A small helical binder for a Paucilactobacillus DUF1934 protein

The target was a DUF1934 domain-containing protein from Paucilactobacillus, and the sequence used may represent one domain of it.

Target sequence: MNKIKQKNNVQVKLKTTIIQPEGREEFEFSEPGQFIQMGGAYYLRYTEIQDGIETPVTFKFMDQSVVLTRHSDNRARFEFQLGKSIATHYQSAYGMMNLSVVTKKMVLNLNENENNGELWVDYELKSVDNVIGKYQIRLQFFN

The site combined strand residues, including the target's Tyr90, Met97, Leu99, Leu125 and Ile132, with loops carrying Tyr94 and Val128. The binder was an 82-residue miniprotein that met this surface mainly through its second and third helices.

Starting binder sequence: DDDEEIRKLLSRLPGFNRRERRELKFFIRILIFFYKKEKSGDASEKEKKEARKMKKKVKKIKEKNKELKEVFDEVEKLAEKD

All structures and binding changes described here came from computer prediction, and none was measured. Each candidate was made from the running best, initially the starting design, and compared with it.

With R7K, G15D and F26L, predicted binding came out about equal to the running best, which was kept. Binder positions 7 and 15 had no steady target contact before or after. In helix 2, Phe26 had nestled among the target's Tyr90, Met97, Leu99, Leu125 and Ile132, whereas leucine reached only Met97 and Ile132. New hydrogen bonds from the binder's Arg22 and Glu23 may have offset the reduced packing.

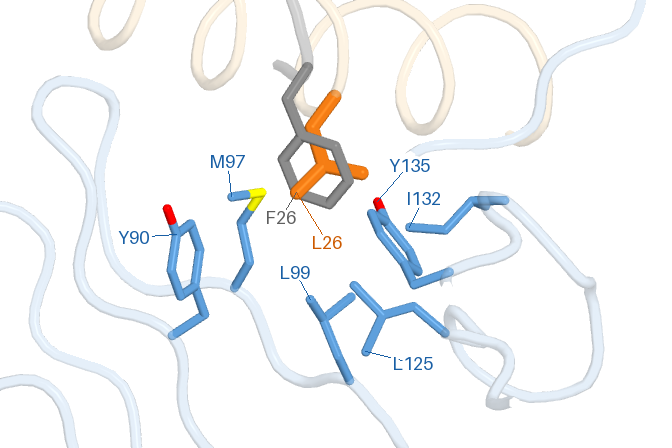
F26L beside the target's Tyr90, Met97, Leu99, Leu125 and Ile132, with the old side chain gray, the new one orange and target residues blue. Each close-up shows one of several predicted models, with close polar atoms joined by dashes; the text follows the consensus of the predictions, so the two can differ.

When the binder carried D1H, F16V and I30R, its predicted affinity fell sharply. No reliable bound arrangement emerged, so the new contacts were unknown. Binder Asp1 had made no steady contact and Phe16 only grazed the target's Tyr94, but Ile30 in helix 2 had rested on the target's Ile132. Putting a charge against that hydrophobic surface was the likeliest problem, though it was not tested alone.

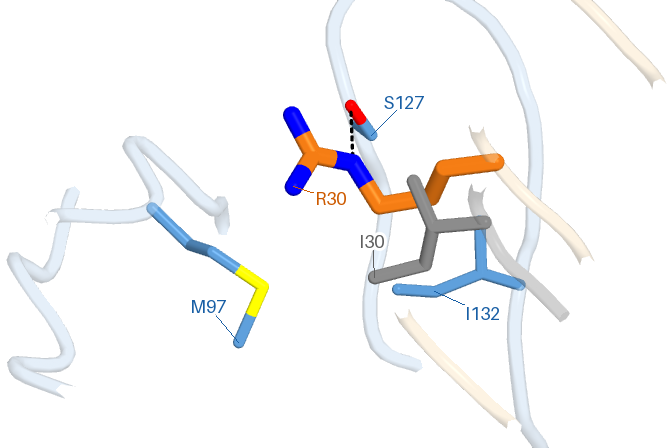
I30R near the target's Met97, Ser127 and Ile132.

Against the running best, F33Y, K37H and L68I were predicted to make a poorer binder. In helix 2, Tyr33 lay against the target's Asn130 as phenylalanine had, while His37 lost lysine's faint contact there. Position 68 still just brushed the target's Tyr94. The decline may have arisen indirectly, since binder Glu47 lost its hydrogen bond to Asn130 and binder Glu23 its packing on the target's Ser92 and Tyr94.

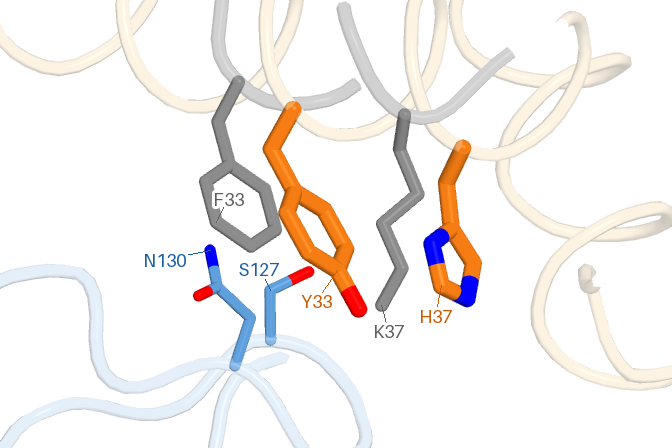
F33Y and K37H near the target's Ser127 and Asn130.

Making D3A, R7K and K57M sent predicted binding up, and this candidate became the running best. In helix 1, Ala3 kept aspartate's contact with the target's Glu22 while removing a pairing of negative charges, a plausible benefit. Position 7 remained out of contact. In helix 3, Met57 settled against the target's Gly95, and the binder's Lys53 took over Lys57's hydrogen bond to the backbone of target Met96.

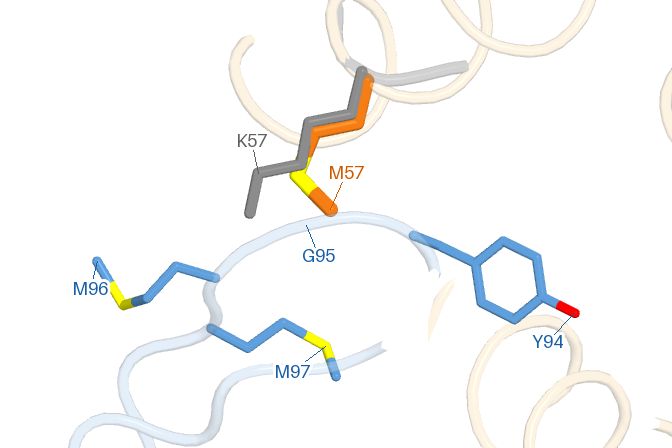
K57M near the target's Tyr94, Gly95, Met96 and Met97.

In the E23M, E50H and I61Y variant, the binder's modelled hold was far weaker. Glu23 in helix 2 had lightly touched the target's Asn74, Tyr90, Ala93 and Tyr94. Methionine packed against Asn74 and Tyr90, and His50 added a hydrogen bond to target Ser127, so the new contacts did not explain the drop. The bulkier Tyr61 stayed on target Tyr94, although binder Leu24 lost its place there.

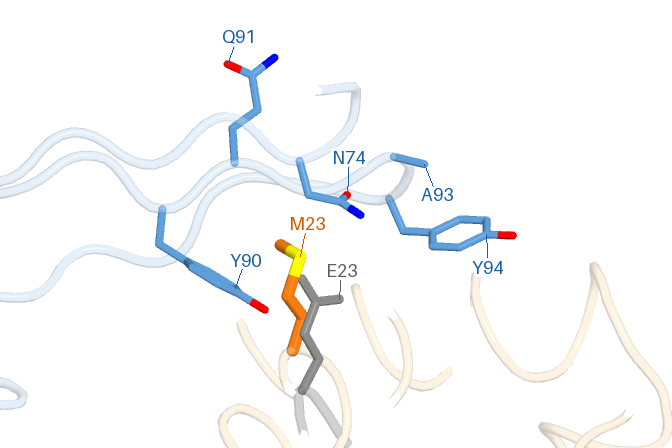
E23M near the target's Asn74, Tyr90, Ala93 and Tyr94.

As I read the prediction, K25N, R29K and K53E were a loss for binding. Binder Lys25 had formed a hydrogen bond to the target's Gln20 and a salt bridge to the target's Glu25, and the shorter, neutral asparagine made neither. Lys29 kept arginine's salt bridge to target Glu22 and also bonded to Gln20. Glu53 lost the Met96 backbone bond, as a carboxylate has no hydrogen to donate. The two lost lysines seemed the likelier causes.

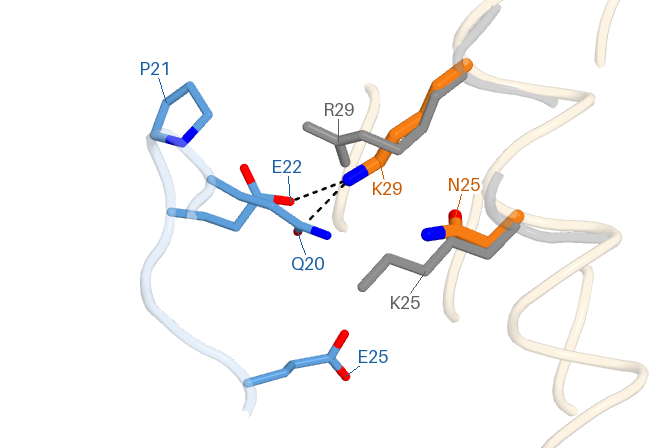
R29K and K25N near the target's Gln20, Glu22 and Glu25.

With E23A, R29M and K53L, computed binding came out far weaker than for the running best. Binder Ala23 retained only a glancing contact with the target's Tyr94. Met29 gave up the salt bridge to target Glu22, and Leu53 the bond to the target's Met96 backbone. Charged groups had been exchanged for nonpolar ones with no packing gained, which probably accounted for the fall.

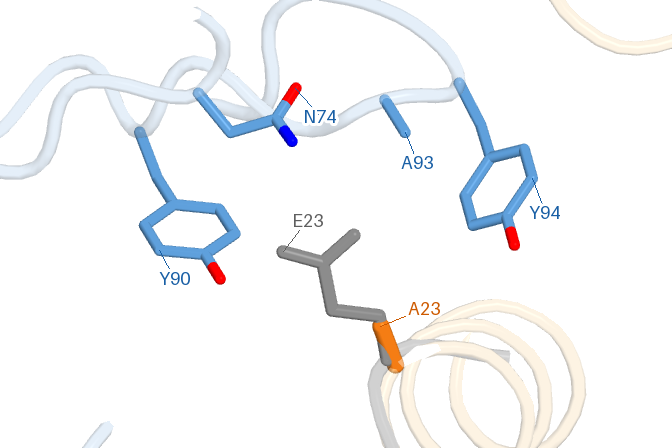
E23A near the target's Asn74, Tyr90, Ala93 and Tyr94.

Once the binder carried R19L, R22Y and E23W, all in helix 2, its expected affinity dropped steeply. Leu19 and Tyr22 lost the arginines' hydrogen bonds to the target's Thr55 and Gln50. Both packed on the target's Phe27, with Tyr22 also reaching Ile18 and bonding to Tyr135. Trp23 lay against target Tyr90, while binder Phe26 lost Tyr90 and Met97, suggesting that the added bulk disturbed existing packing.

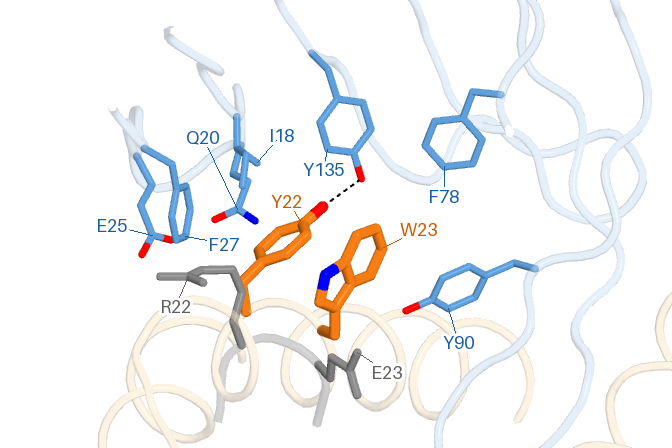
R22Y and E23W near the target's Ile18, Phe27, Tyr90 and Tyr135.

Compared with the running best, F34H, E50T and M54L were predicted to give a better binder, and all were carried forward. Phe34 in helix 2 had packed on the target's Ser127 and Val128. Histidine stayed on Ser127 and added a hydrogen bond, so a polar ring may have suited that hydroxyl better. In helix 3, Thr50 touched Val128 more lightly than glutamate had, and Leu54 newly brushed target Met97.

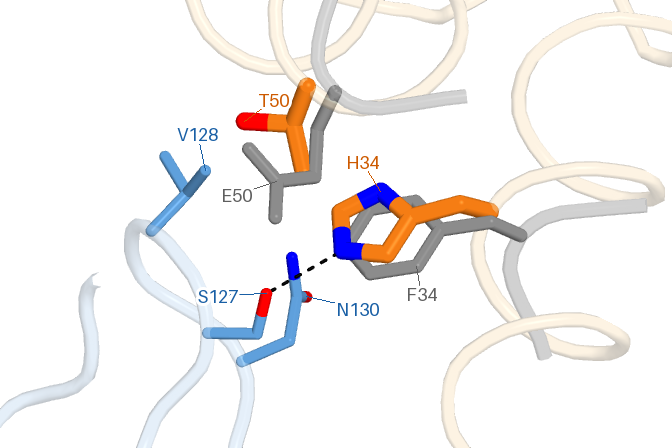
F34H and E50T near the target's Ser127, Val128 and Asn130.

Introducing N17E, R22Q and F27L brought predicted binding down. Binder Glu17 placed a negative charge near the target's Asp51, which asparagine had merely skimmed. Gln22 kept arginine's packing and added hydrogen bonds to the target's Gln20 and Glu25. The binder's Phe27 had spanned the target's Tyr94 and Met97, but leucine reached only Tyr94. Repulsion, lost packing or both could have outweighed the new bonds.

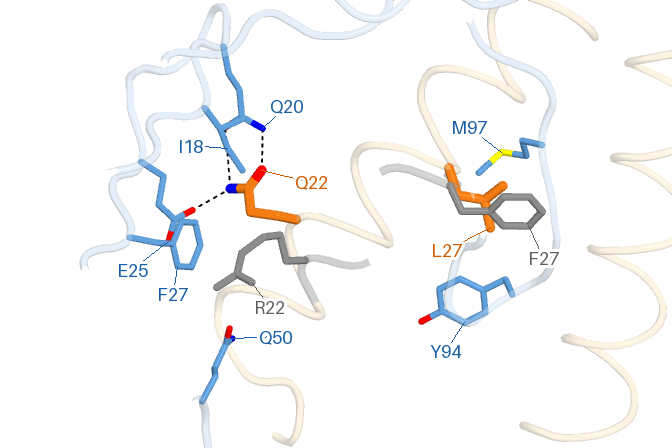
R22Q and F27L near the target's Gln20, Glu25, Tyr94 and Met97.

In the F26Y, F33V and K53E variant, the predicted grip on the target was weaker. Binder Tyr26 traded phenylalanine's contacts with the target's Tyr90, Leu99, Leu125 and Ile132 for Tyr135, perhaps because its hydroxyl fitted poorly in that hydrophobic cluster. Val33 still touched target Asn130. Glu53 again forfeited the bond to the target's Met96 backbone, a second possible cause.

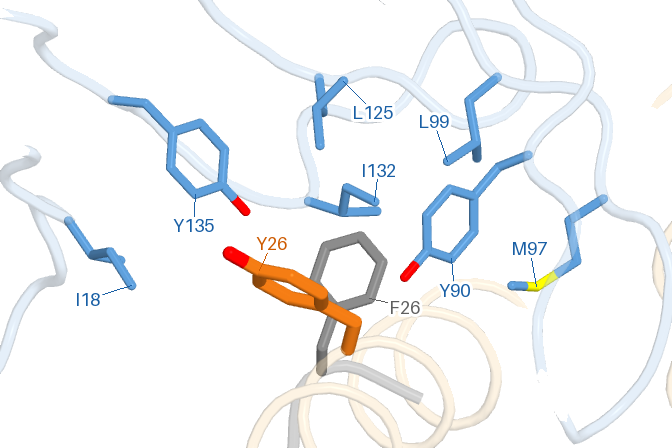
F26Y near the target's Tyr90, Leu99, Leu125, Ile132 and Tyr135.

To my eye, F33W, K46F and F72L amounted to a large loss in predicted binding. Binder Trp33 and Phe46 kept their predecessors' contacts with the target's Asn130 and Val128, respectively, and Leu72 lost only a faint touch on target Tyr94. Binder Glu47 now sat near the like-charged target Asp129, but the contacts did not clearly explain so large a fall.

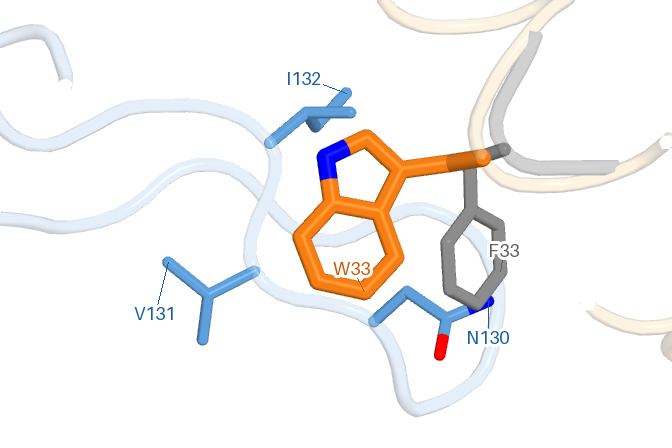
F33W near the target's Asn130, Val131 and Ile132.

With R29K, L31V and F33I, all in helix 2, predicted binding came out stronger, making this the new running best. Lys29 preserved the salt bridge to target Glu22 and added a hydrogen bond to target Gln20. Position 31 had no steady contact either way. Ile33 reached the target's Ile132 as well as Asn130, which phenylalanine had not, and binder His34 gained packing on target Val128. Any of these additions may have helped.

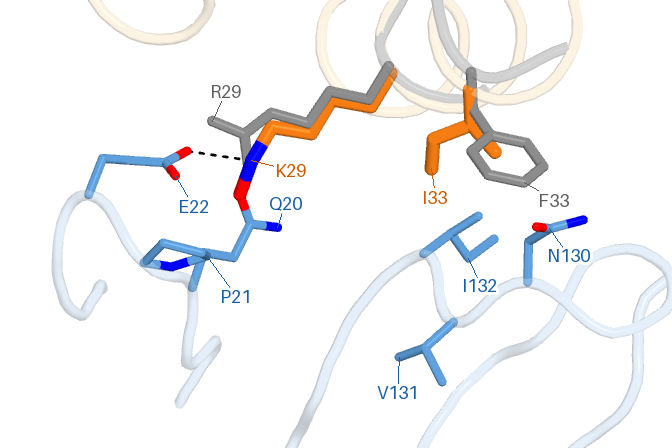
R29K and F33I near the target's Gln20, Glu22, Asn130 and Ile132.

When the binder took on E20A, F27H and I33F, its modelled affinity fell a long way. Binder position 20 grazed the target's Tyr94 before and after. The more polar His27 kept Tyr94 but lost Met97, and restoring Phe33 gave up target Ile132. Losing hydrophobic contact at two points along helix 2 was a reasonable explanation.

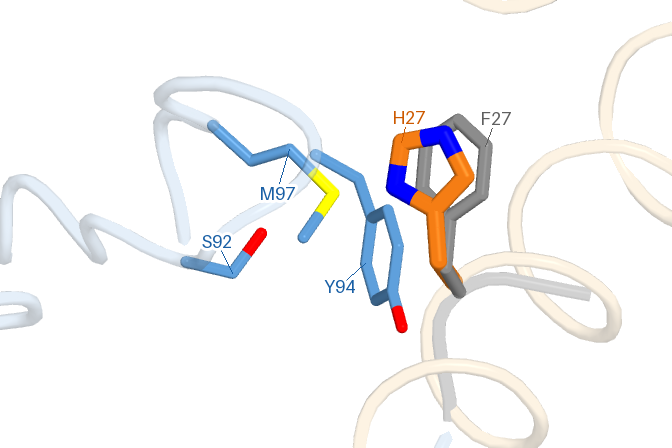
F27H near the target's Ser92, Tyr94 and Met97.

Against the running best, R22I, K46V and I61V were predicted to leave binding about the same, and they were not adopted. Binder Ile22 kept arginine's contact with the target's Phe27 and added Ile18. Val46 and Val61 still met the target's Val128 and Tyr94, respectively. These positions apparently tolerated modest aliphatic side chains, though gains and losses elsewhere may have cancelled.

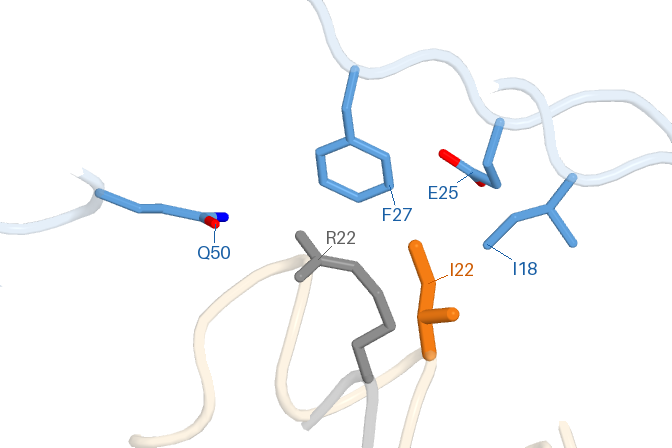
R22I near the target's Ile18, Glu25, Phe27 and Gln50.

Making F26Y, I33G and E47A drove predicted binding far down. Binder Tyr26 again left the hydrophobic cluster for the target's Tyr135, this time with a hydrogen bond. Gly33, lacking a side chain, lost Ile132 and hardly reached Asn130 on the target. In helix 3, Ala47 lost glutamate's hydrogen bond to Asn130 and most of its contact with Val128. Each mutation gave up contacts, so none could be singled out.

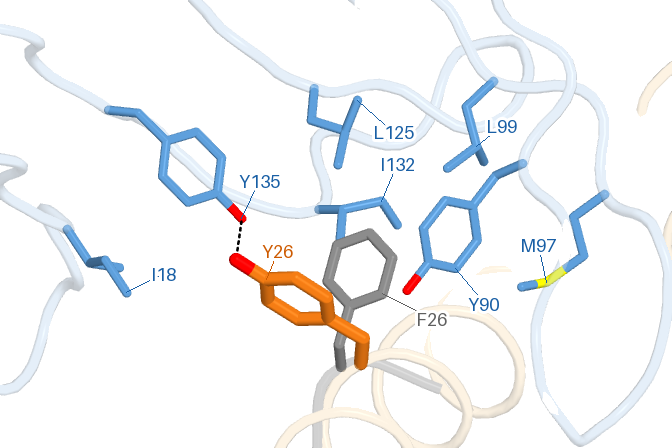
F26Y among the target's Tyr90, Leu99, Leu125, Ile132 and Tyr135.

In the E4L, K46E and K60R variant, the computed hold was essentially unchanged, and the running best stood. Binder positions 4 and 60 made no steady contact in either form. Glu46 leaned on the target's Val128 as lysine had, suggesting that this contact relied on the side chain's carbon atoms more than its charge.

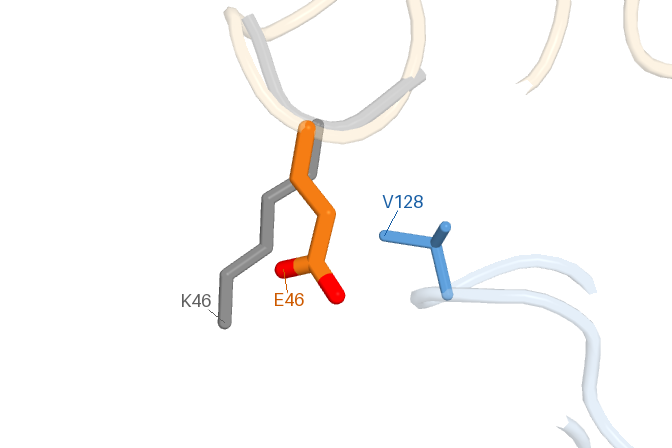
K46E beside the target's Val128.

I would call R18D, R19K and E47D roughly neutral for predicted binding, and they were not kept. Binder Asp18 lost arginine's salt bridge to the target's Asp51, and Lys19 exchanged packing on target Ile53 for a light touch on Asp51. Asp47 preserved both the Val128 contact and the Asn130 hydrogen bond. The arginine contacts seemed dispensable, although a new bond from binder Lys37 to Asn130 may have compensated.

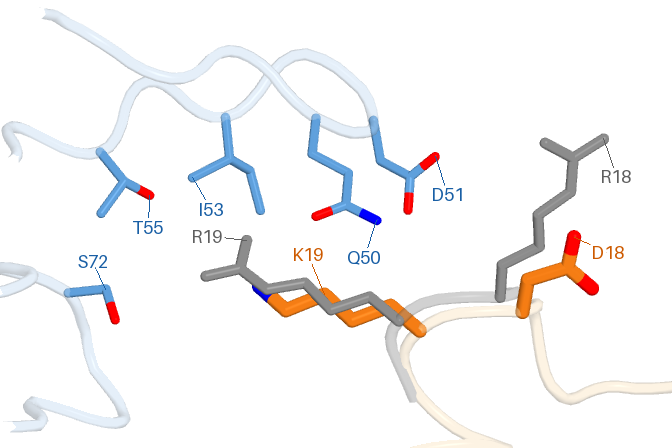
R19K and R18D near the target's Gln50, Asp51, Ile53 and Thr55.

With R18H, E23V and E47K, predicted binding came out weaker than for the running best. Binder His18 swapped the salt bridge with target Asp51 for a hydrogen bond to target Glu25. Val23 packed on the target's Tyr94 but could not replace glutamate's hydrogen bonds to Asn74 and the Ala93 backbone. Lys47 kept Val128 and paired with target Asp129, yet lost the Asn130 bond. The two glutamates' bonds were plausibly worth more than their replacements.

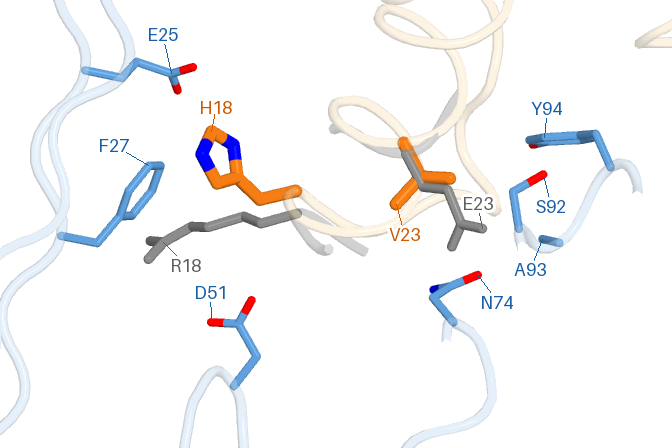
E23V and R18H near the target's Glu25, Asp51, Asn74, Ala93 and Tyr94.

The overall best was the candidate that added R29K, L31V and F33I to the retained D3A, R7K, K57M, F34H, E50T and M54L. Its predicted binding was far better than the starting design's, and its interface was modelled with confidence.

Final binder sequence: DDAEEIKKLLSRLPGFNRRERRELKFFIKIVIIHYKKEKSGDASEKEKKTARKLKKMVKKIKEKNKELKEVFDEVEKLAEKD

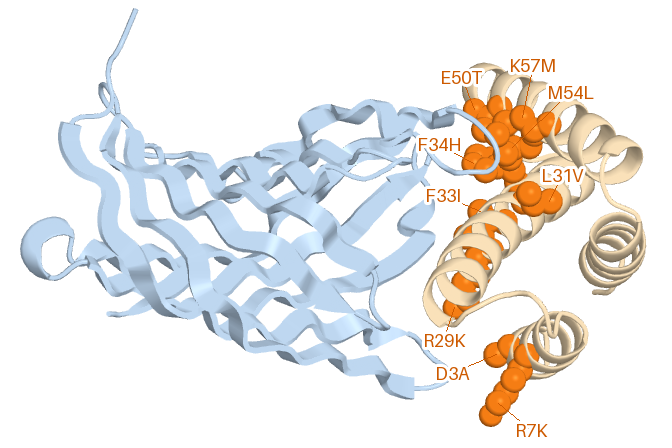
The final complex, with the target pale blue, the binder pale orange and side chains that differ from the start shown as orange spheres.

Because mutations always came in groups, the preferences at individual positions remained inferences. The predictions favored a hydrophobic face on binder helix 2. It had Phe26 against the target's Tyr90, Leu99, Leu125 and Ile132, though leucine was tolerated, and Phe27 across Tyr94 and Met97. Ile30 and Ile33 both packed on the target's Ile132, while binder Leu24 and a modest aliphatic residue at 61 covered Tyr94.

Around that face, the predictions favored matched polar partners. These were binder Glu23 for the target's Asn74 and Ala93 backbone, Lys25 and Lys29 for its nearby glutamates, His34 for Ser127, an acidic residue at 47 for Asn130, and Lys53 for the Met96 backbone. Binder positions 18, 19, 22 and 46 allowed some variation. The changes to avoid were arginine at 30, tyrosine at 26, leucine or histidine at 27, aromatics or very small residues at 33, nonpolar replacements for Glu23, loss of Lys53, and acidic side chains close to the target's own carboxylates.